# Reading an antibody interface with a DUF1236 protein

The target was a DUF1236 domain-containing protein from Phyllobacteriaceae, possibly just one domain of it, with this sequence: MRLGEEQRTEVRNIFREVHVEPERDINFSVDVGAHVPREVHLHRLPARIVEIVPDYRDDQYFVLPDGRIVIVDAGSLEVVAIIG

The starting binder was an antibody Fv, made of heavy-chain and light-chain variable domains: VH: EVKLVESGPELKKPGETVKISCKASGFNFAKSAMNWVKQAPGKGLKWMGWIHVGIREPTYADDFKGRFAFSLETSASTAYLQINNLKNEDTATYFCARGPRRGDYRSYWGQGTTLTVSS VL: DIVMTQAPATLSVTPGDRVSLSCRASQSVQKLVYWYQQKSHESPRLLLKYASELLSGIPSRFSGSGSGSDFTLTINSVEPEDVGMYYCQNANELPLTFGGGTKLEIK

The predicted pose of the binder on its target:
Amino acid sequence: MRLGEEQRTEVRNIFREVHVEPERDINFSVDVGAHVPREVHLHRLPARIVEIVPDYRDDQYFVLPDGRIVIVDAGSLEVVAIIG
Amino acid sequence: EVKLVESGPELKKPGETVKISCKASGFNFAKSAMNWVKQAPGKGLKWMGWIHVGIREPTYADDFKGRFAFSLETSASTAYLQINNLKNEDTATYFCARGPRRGDYRSYWGQGTTLTVSS
Amino acid sequence: DIVMTQAPATLSVTPGDRVSLSCRASQSVQKLVYWYQQKSHESPRLLLKYASELLSGIPSRFSGSGSGSDFTLTINSVEPEDVGMYYCQNANELPLTFGGGTKLEIK
């Protein structure tokens, strides 16, 4: 899954304006393709993100303590992308 | 120069079909989502939905599921709004719009297409 | 659906006044709110994105504030050319609902 330079920049700008609590107790590897435990609280992506990146329309996200955004396929609980 | 140019005014009778066009220029049409917005006379703006050009996938607000169809002619950089089985309540101005993005600080709205549906 | 409630419905002012237009969301939309101006017989013009980011070419007398569910558009010193309708729009959750609008007019 690839984001163009314009898309990536606007996605970062939007996430600066969104405030969700980071997950504090990460005890699994966070890499693309990794499994996300059911205990992680996932959040619905803002509609503006889906407008820019329609491939994420069925995905959710959480925030790492260092501020990175982790995009997760809500059905498979696999990491799709890491933004940050 | 970014422009969205809509087709001209339409006068229709109930039960007919209309197809409104929105021709885009000056930006990457293939990487855009095109929004449609309804404004009934004397009323506010109502979001109808969008269509993402690259994957050709429409999303409709609930009130616009059914008689309304978004489509594209990518080779002509044109988005279409079709309304079937027209009703008097469809009388409105219809705008196409592209959302703002980095490096382009202006919202891009068409000039609006006025549709009048009357017996 | 998120309901965007604008107040007041009509705002009558004298040029030079500092005015504030309210927009409240029925649930949090973070800062993902657009503000538009629509003059008579024209298409809408985007003034602010993400609650407070002023678009290029928009006069600096316009500003925005708020986060979560309460948002304000401020015009520091109203000019006669500012007459028109002002709409807020939710950009956080589908459907991308608009507020009912505030009409700004000169006394």
């Amino acid at each position: 899954m690839r984001l163009g330079e314009e898309q990536r920049t606007e996605v970062r700008n939007i996430f600066r304006e969104v405030h969700v609590e980071p997950e504090r107790d990460i005890n699994f590897s966070v890499d693309v393709g990794a499994h996300v435990p059911r205990e992680v609280h996932l959040h619905r992506l803002p509609a503006r993100i889906v407008e820019i990146v329609p491939d994420y329309r069925d995905d959710q996200y959480f925030v790492l303590p260092d501020g990175r955004i982790v995009i997760v396929d809500a059905g498979s609980l696999e990491v799709v992308a890491i933004i940050g | 120069e970014v422009k969205l140019v809509e087709s001209g005014p339409e006068l229709k009778k109930p039960g007919e079909t209309v197809k409104i066009s929105c021709k885009a220029s000056g930006f990457n049409f293939a990487k855009s989502a095109m929004n449609w917005v309804k404004q009934a006379p004397g009323k506010g703006l109502k979001w109808m939905g969008w269509i993402h050009v690259g994957i050709r996938e429409p999303t409709y607000a609930d009130d616009f599921k059914g008689r309304f169809a978004f489509s594209l002619e990518t080779s002509a950089s044109t988005a279409y709004l079709q309304i079937n089985n027209l009703k008097n309540e469809d009388t409105a101005t219809y705008f196409c719009a592209r959302g703002p993005r980095r490096g382009d600080y202006r919202s891009y709205w068409g000039q609006g297409t006025t549709l009048t549906v009357s017996s | 659906d998120i309901v965007m409630t604008q107040a007041p419905a009509t705002l009558s002012v004298t040029p030079g006044d500092r005015v504030s237009l309210s927009c409240r969301a029925s649930q949090s939309v973070q800062k993902l709110v657009y503000w538009y101006q629509q003059k008579s017989h024209e298409s809408p013009r985007l003034l602010l994105k993400y609650a407070s980011e002023l678009l290029s070419g928009i006069p600096s007398r316009f500003s925005g504030s708020g986060s979560g569910s309460d948002f304000t558009l401020t015009i520091n010193s109203v000019e006669p050319e500012d007459v028109g309708m002002y709409y807020c729009q939710n950009a956080n959750e589908l459907p991308l609902t608009f507020g009912g609008g505030t009409k700004l007019e000169i006394k």

Residues are numbered sequentially along each chain, without a standard antibody scheme. All structures and binding effects here were predicted by a model, and experiments might show something different.

The site was largely helical and rich in charge. One stretch of the target presented Thr9, Glu10, Ile14 and Glu17, followed by Val18 and His19 in a loop. Another ran from the loop residues Arg44 and Pro46 into helical Ala47, Arg48, Glu51, Pro54 and Arg57. Each candidate was made from the best design so far and compared with it.

## The light-chain loops and the area around target Arg48

The first candidate changed light-chain tyrosine 50 to alanine, and predicted binding was weaker. This CDR-L2 tyrosine had hydrogen-bonded to target Glu10 and Arg48 while resting against Glu10, Ile14 and Glu17. The variant could not be placed reliably on the target, but losing both the ring and its hydroxyl was a plausible cost. Tyrosine stayed.

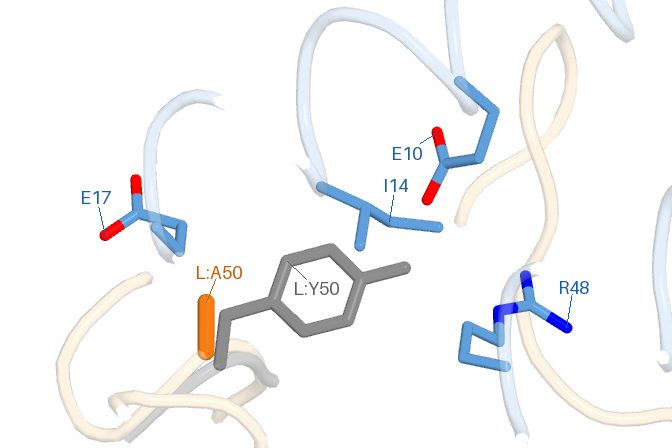
Light-chain tyrosine 50 to alanine is overlaid on the earlier pose, with the old side chain gray, the new one orange, and target Glu10, Ile14, Glu17 and Arg48 blue. Only one of the repeated predictions is pictured each time, with dashes for its possible hydrogen bonds; the description keeps to bonds found in a majority of the models.

Pairing light-chain tyrosine 50 to alanine with light-chain alanine 91 to leucine also weakened the modelled interaction. Ala91, in CDR-L3, had shared a backbone hydrogen bond with target Arg48. Leucine could in principle do the same, but the structure was too uncertain to tell, and the pair was dropped.

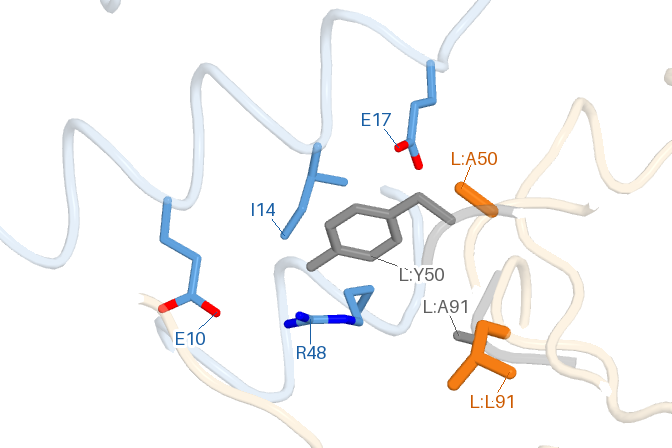
Light-chain tyrosine 50 to alanine and alanine 91 to leucine are shown with target Glu10, Ile14, Glu17 and Arg48.

The next candidate combined heavy-chain glycine 99 to lysine with light-chain tyrosine 50 to alanine, and was predicted to bind more weakly. Gly99, in CDR-H3, had only grazed target Arg48 and Glu51. No dependable binding geometry emerged, and whatever the lysine offered apparently did not make up for the missing tyrosine.

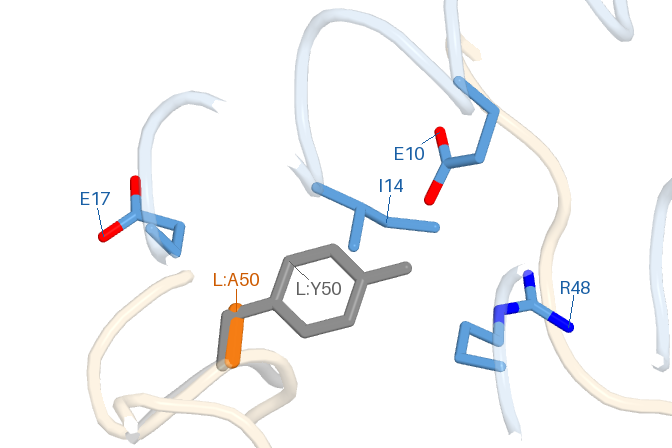
Light-chain tyrosine 50 to alanine is laid onto the earlier pose beside target Glu10, Ile14, Glu17 and Arg48.

Changing light-chain glutamate 93 to leucine was predicted to be deleterious. This CDR-L3 glutamate had lain against target Arg44 and formed a salt bridge with it. The leucine's contacts were unresolved, but an uncharged side chain cannot supply that ion pair, which may explain the result.

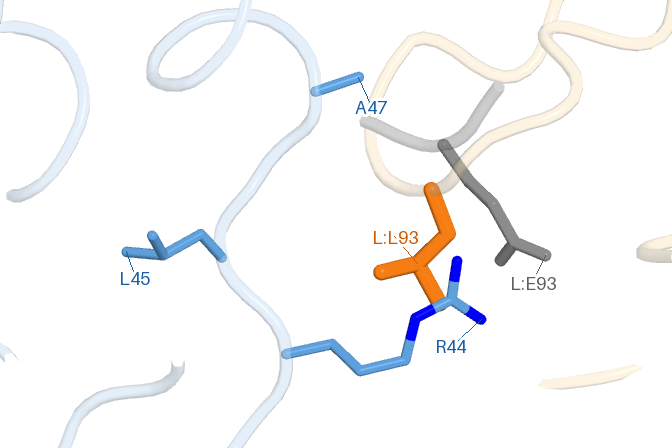
Light-chain glutamate 93 to leucine is shown near target Arg44, Leu45 and Ala47.

On its own, heavy-chain glycine 99 to lysine gave weaker predicted binding. It put a long, positive side chain where glycine had made only glancing contact with target Arg48 and Glu51. Crowding or repulsion in these surroundings was possible, though there was no trustworthy structure to check. The starting design remained the best so far.

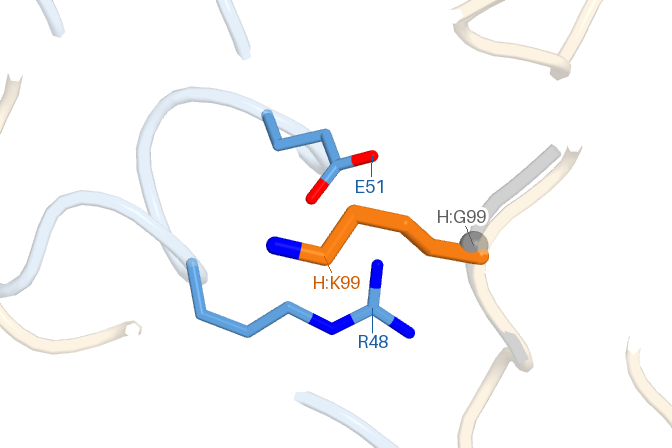
Heavy-chain glycine 99 to lysine is overlaid on the earlier pose with target Arg48 and Glu51.

## CDR-H3 and the target's first helix

Four substitutions came together in the next candidate: heavy-chain glycine 99 to lysine and arginine 102 to leucine, with light-chain valine 33 to leucine and tyrosine 50 to alanine. It was predicted to bind more tightly, and all four were carried forward.

Heavy-chain Lys99 now lay along target Arg48 and formed a salt bridge with Glu51. Where heavy-chain Arg102 had leaned on target Thr9, Leu102 spread over Glu6, Thr9 and Glu10, with a backbone hydrogen bond to Glu10. Light-chain Ala50 retained contact only with target Glu17, and light-chain position 33 had no consistent contact before or after. Elsewhere, heavy-chain Arg101 gained a salt bridge to target Glu10, while light-chain Glu53 came near the like charge of target Glu17.

Since the lysine and alanine together had been unfavorable, one or both leucines evidently changed the context. One reading is that CDR-H3 settled against the helix and took over target Glu10 from the light-chain tyrosine, but no single substitution could be credited.

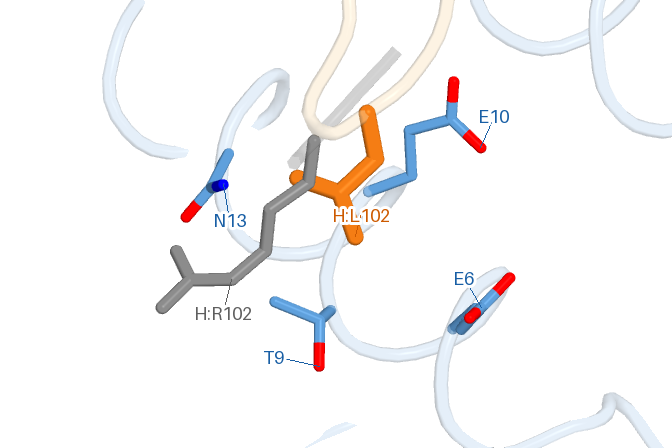
Heavy-chain arginine 102 to leucine is shown with target Glu6, Thr9, Glu10 and Asn13.

With heavy-chain leucine 102 to threonine, the modelled interaction got much weaker. Threonine is shorter, more polar and branched close to the backbone, so it probably could not cover target Glu6, Thr9 and Glu10 as leucine had. Its own placement was uncertain, and leucine was retained.

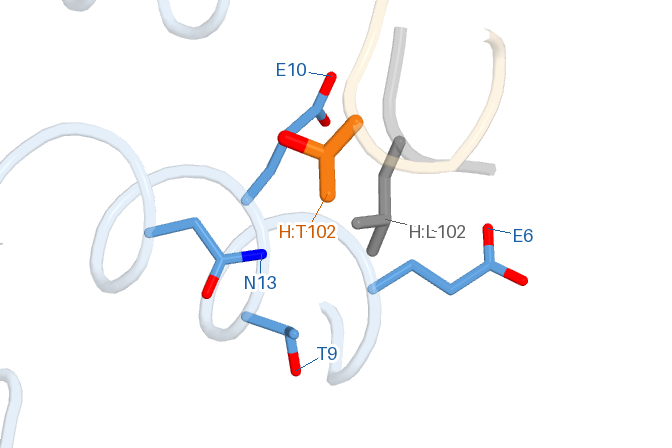
Heavy-chain leucine 102 to threonine is laid onto the earlier pose beside target Glu6, Thr9, Glu10 and Asn13.

## The heavy chain around target Glu51 and Pro54

Another candidate changed heavy-chain isoleucine 55 to phenylalanine, lysine 99 to histidine and proline 100 to alanine, along with light-chain leucine 96 to valine. The set was predicted to be highly damaging and was discarded. On the heavy chain, Ile55 had touched target Pro54 and Arg57, Lys99 had paired with target Glu51, and the Pro100 backbone had hydrogen-bonded to target Arg48. Light-chain Leu96 had merely brushed target Ala47. A mostly neutral histidine would be a poor salt-bridge partner, but with several changes and no reliable structure, the cause stayed open.

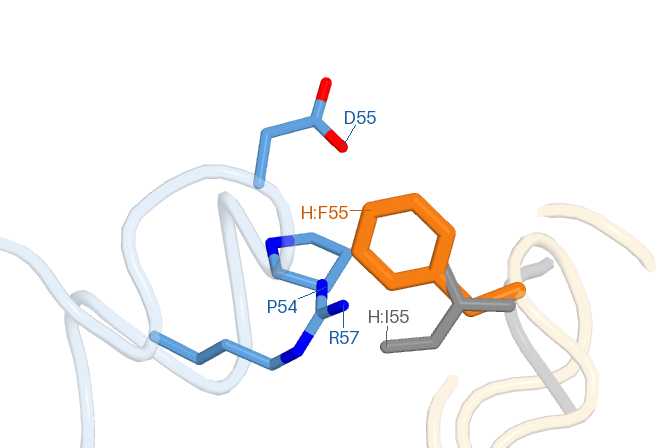
Heavy-chain isoleucine 55 to phenylalanine is shown with target Pro54, Asp55 and Arg57.

Predicted binding was far weaker after changing heavy-chain histidine 52 to leucine. This CDR-H2 histidine had hydrogen-bonded to the backbone of target Val50 and Glu51 while sitting against Glu51 and Pro54. The model did not settle on a pose, but leucine's side chain cannot form hydrogen bonds, a likely reason for the loss.

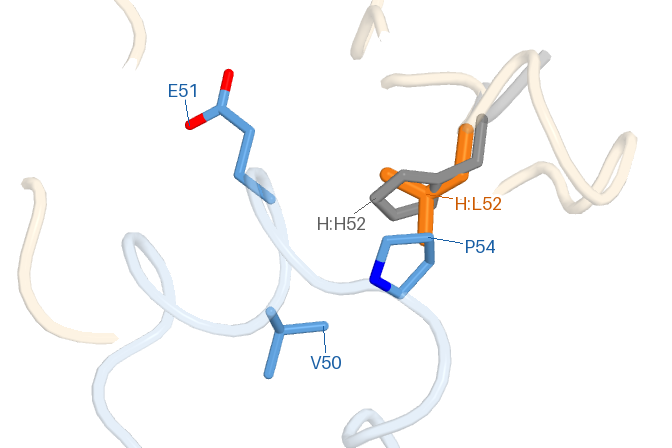
Heavy-chain histidine 52 to leucine is overlaid on the earlier pose with target Val50, Glu51 and Pro54.

## CDR-L3 and CDR-L1 beside the target's loops

Light-chain glutamate 93 to asparagine was predicted to be strongly deleterious. In the best design so far, Glu93 only skimmed target Ala47 and no longer showed its salt bridge to target Arg44. The variant gave no dependable pose, and the contacts did not explain so large an effect.

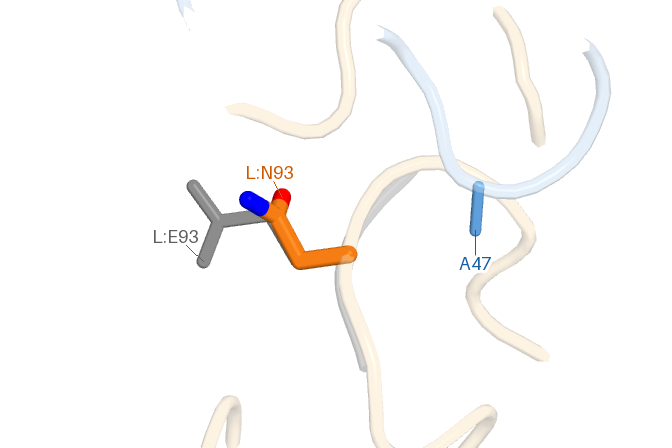
Light-chain glutamate 93 to asparagine is shown near target Ala47.

Light-chain lysine 31 to arginine was predicted to be beneficial and was kept. The CDR-L1 lysine had rested on target Glu17 and shared a backbone hydrogen bond with it, though the salt bridge of the starting design was absent by this stage. Arginine preserved those contacts and restored the bridge, and neighboring light-chain Leu32 also came to touch Glu17. The broad guanidinium group may have reached the carboxylate more easily, so even a substitution that conserves charge can matter.

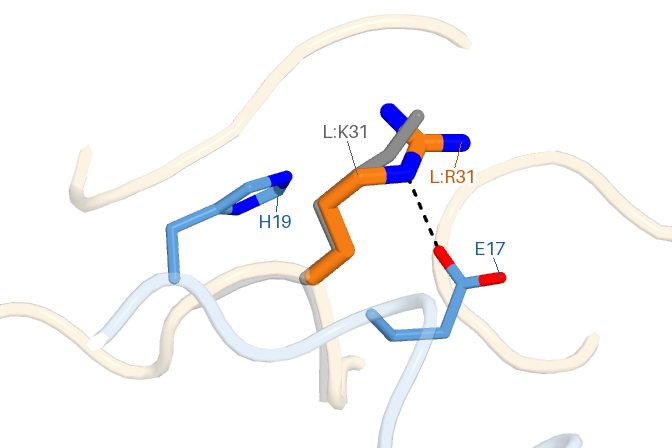
Light-chain lysine 31 to arginine is shown with target Glu17 and His19.

Next door, light-chain glutamine 30 to alanine made predicted binding much weaker. Glutamine had nestled against target Val18 and hydrogen-bonded to the backbone of His19. Although the new arrangement was uncertain, a methyl group presumably lacked both the reach and the polarity for that role.

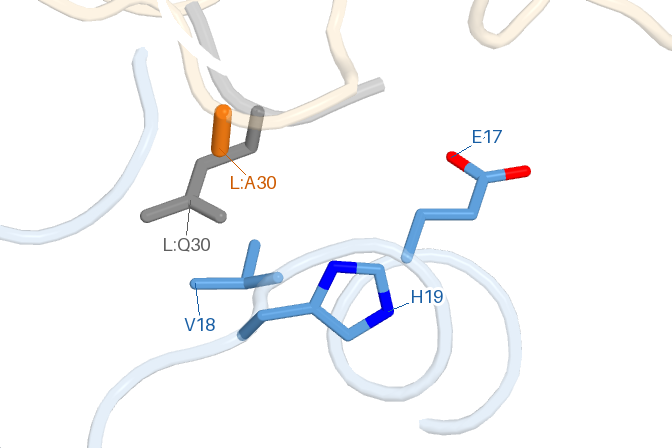
Light-chain glutamine 30 to alanine is shown with target Glu17, Val18 and His19.

## The patches at target Pro54 and Pro46

The candidate carrying heavy-chain isoleucine 55 to threonine was predicted to bind more tightly and became the best design so far. Isoleucine had contacted target Pro54 and Arg57, whereas threonine touched only Pro54. Contacts alone did not account for the gain, although a smaller, more polar residue might be more comfortable near target Asp55 and Arg57.

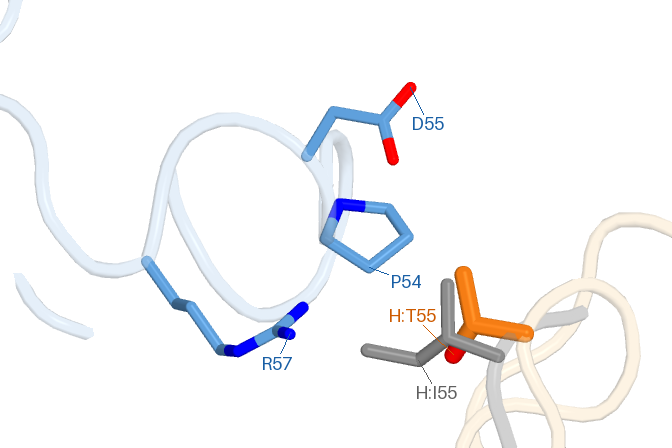
Heavy-chain isoleucine 55 to threonine is shown with target Pro54, Asp55 and Arg57.

Combining light-chain leucine 32 to aspartate with light-chain asparagine 92 to phenylalanine was predicted to be severely damaging. Leu32 had sat among target Ile14, Glu17, Val18 and Pro46, while Asn92 had made a backbone hydrogen bond with target Ala47. Aspartate would bring a negative charge into a largely hydrophobic patch beside a glutamate. That was a reasonable suspect, but no clear structure emerged, and the bulky phenylalanine could also have contributed.

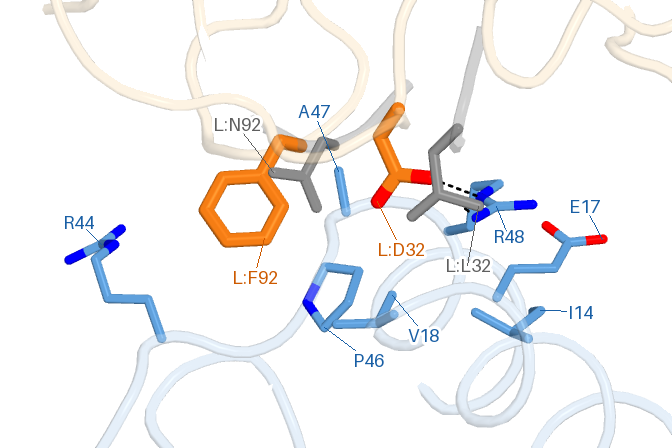
Light-chain leucine 32 to aspartate and asparagine 92 to phenylalanine are shown with target residues including Ile14, Glu17, Val18, Pro46 and Ala47.

Heavy-chain histidine 52 to leucine was then tried in the updated design, and the modelled interaction again got far weaker. This time the contacts could be read. Leucine still touched target Pro54, but lost histidine's contact with Glu51 and its hydrogen bonds to the Val50 and Glu51 backbone. Heavy-chain Ala33 picked up contact with target Glu51, apparently too little to compensate. This supported the idea that histidine's polar ring mattered here.

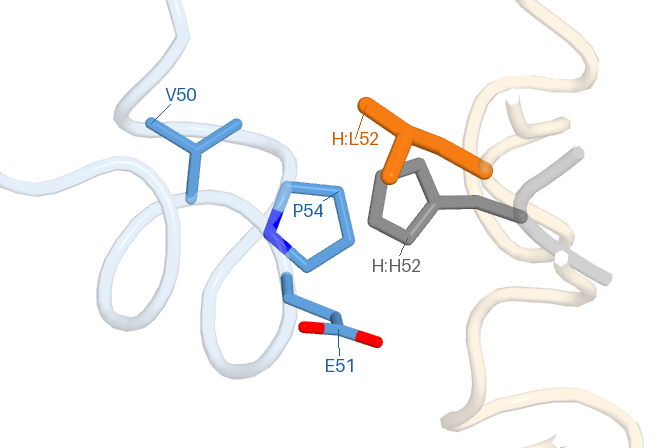
Heavy-chain histidine 52 to leucine is shown with target Val50, Glu51 and Pro54.

## CDR-H3 and the light chain, from target Val18 to Arg48

A further candidate joined heavy-chain proline 100 to glycine with light-chain leucine 32 to glutamine, alanine 91 to isoleucine and leucine 96 to methionine. Its predicted binding was much weaker, and none of these was kept. Heavy-chain Gly100 lost the backbone hydrogen bond to target Arg48. Light-chain Gln32 held on to target Val18 and Pro46 but let go of Ile14 and Glu17. The backbone bond from light-chain position 91 shifted from target Arg48 to Ala47, against which light-chain Met96 now also rested.

The changes spread through the heavy chain. Ala33 gained contact and a backbone hydrogen bond with target Glu51, and Leu102 reached target Ile52. However, Asn35 lost its hydrogen bond and Lys99 its salt bridge to target Glu51, and Arg101 stopped resting on target Glu10. Together, the substitutions seemed to disturb the central polar network more than the new contacts could repay.

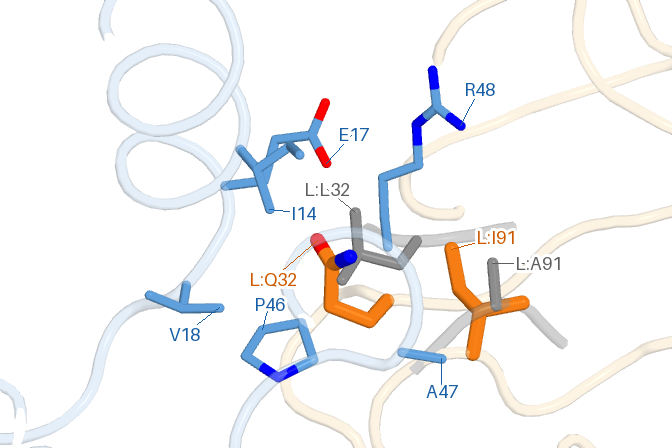
Light-chain leucine 32 to glutamine and alanine 91 to isoleucine are shown with target Ile14, Glu17, Val18, Pro46, Ala47 and Arg48.

Changing light-chain glutamine 30 to leucine was predicted to be deleterious. Leucine scarcely reached target Val18 and lost the hydrogen bond to the His19 backbone. Target Glu17 also lost its backbone bond with light-chain Arg31 and its contact with light-chain Leu32, although light-chain Glu93 regained contact with target Arg44. Taken with the alanine result, this suggested that glutamine's hydrogen bond helped hold CDR-L1 in place.

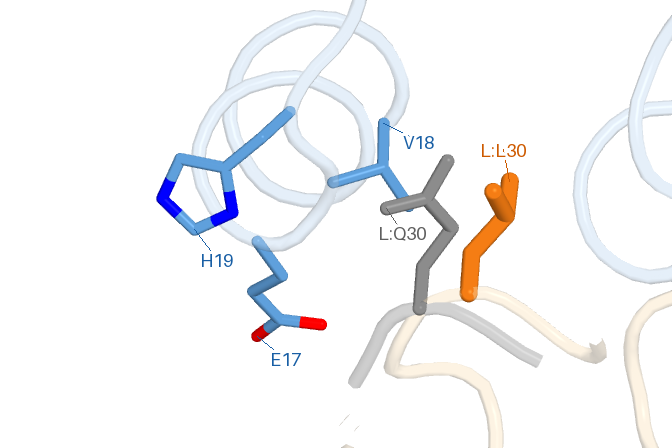
Light-chain glutamine 30 to leucine is shown with target Glu17, Val18 and His19.

Heavy-chain tyrosine 105 to proline, together with light-chain alanine 91 to leucine, was predicted to be advantageous, and both were kept. Heavy-chain position 105 had no persistent target contact with either residue, and light-chain Leu91 preserved alanine's backbone bond to target Arg48. Heavy-chain Ala33 and Lys99 gained close contact with target Glu51, while light-chain Tyr34 lost its hydrogen bond to target Arg48. The benefit may have come indirectly through loop shape, and could not be assigned to either substitution alone.

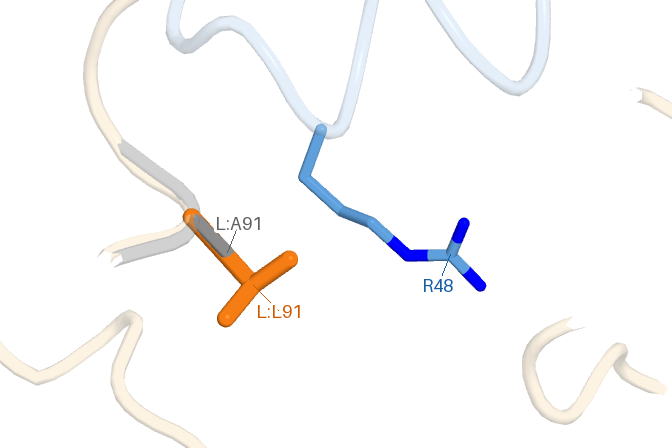
Light-chain alanine 91 to leucine is shown with target Arg48.

## The whole interface

That candidate was the best overall, with predicted binding far stronger than at the start. It carried heavy-chain Thr55, Lys99, Leu102 and Pro105, and light-chain Arg31, Leu33, Ala50 and Leu91.

Its sequence was: VH: EVKLVESGPELKKPGETVKISCKASGFNFAKSAMNWVKQAPGKGLKWMGWIHVGTREPTYADDFKGRFAFSLETSASTAYLQINNLKNEDTATYFCARKPRLGDPRSYWGQGTTLTVSS VL: DIVMTQAPATLSVTPGDRVSLSCRASQSVQRLLYWYQQKSHESPRLLLKAASELLSGIPSRFSGSGSGSDFTLTINSVEPEDVGMYYCQNLNELPLTFGGGTKLEIK

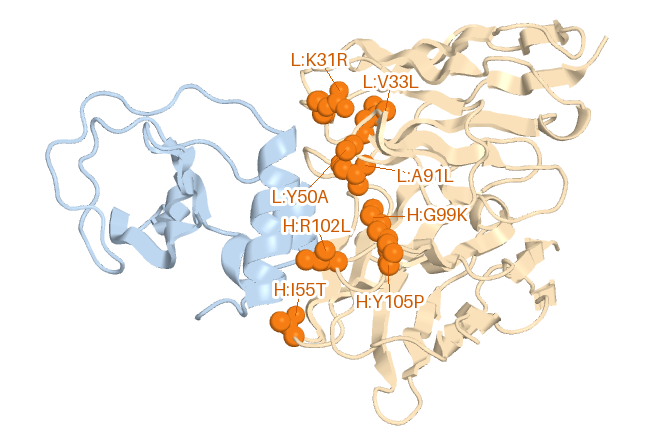
The final complex is shown with the target pale blue, the binder pale orange, and side chains that differ from the start as orange spheres.

For this target, the predictions favored complementary charges across the site. Positive side chains met the target's glutamates: heavy-chain Lys99 at Glu51, heavy-chain Arg101 at Glu10, and light-chain Arg31 at Glu17. In return, heavy-chain Glu57 and light-chain Glu93 met target Arg57 and Arg44, respectively. Leucine suited heavy-chain position 102, along the target's first helix, and light-chain position 32, among target Ile14, Val18 and Pro46. At heavy-chain position 55, the smaller threonine was preferred to isoleucine.

The predictions also favored polar side chains able to hydrogen-bond to the target's backbone, namely heavy-chain His52 and light-chain Gln30. The binder's own backbone held target Ala47 and Arg48 through heavy-chain Pro100 and light-chain Leu91 and Asn92.

By the same predictions, the things to avoid were nonpolar replacements for heavy-chain His52 or light-chain Gln30, a short polar residue at heavy-chain position 102, loss of the acid at light-chain position 93, and probably polar residues at light-chain position 32. Heavy-chain Lys99 and light-chain Ala50 were favored only alongside heavy-chain Leu102 and light-chain Leu33, so those four are best treated as a set.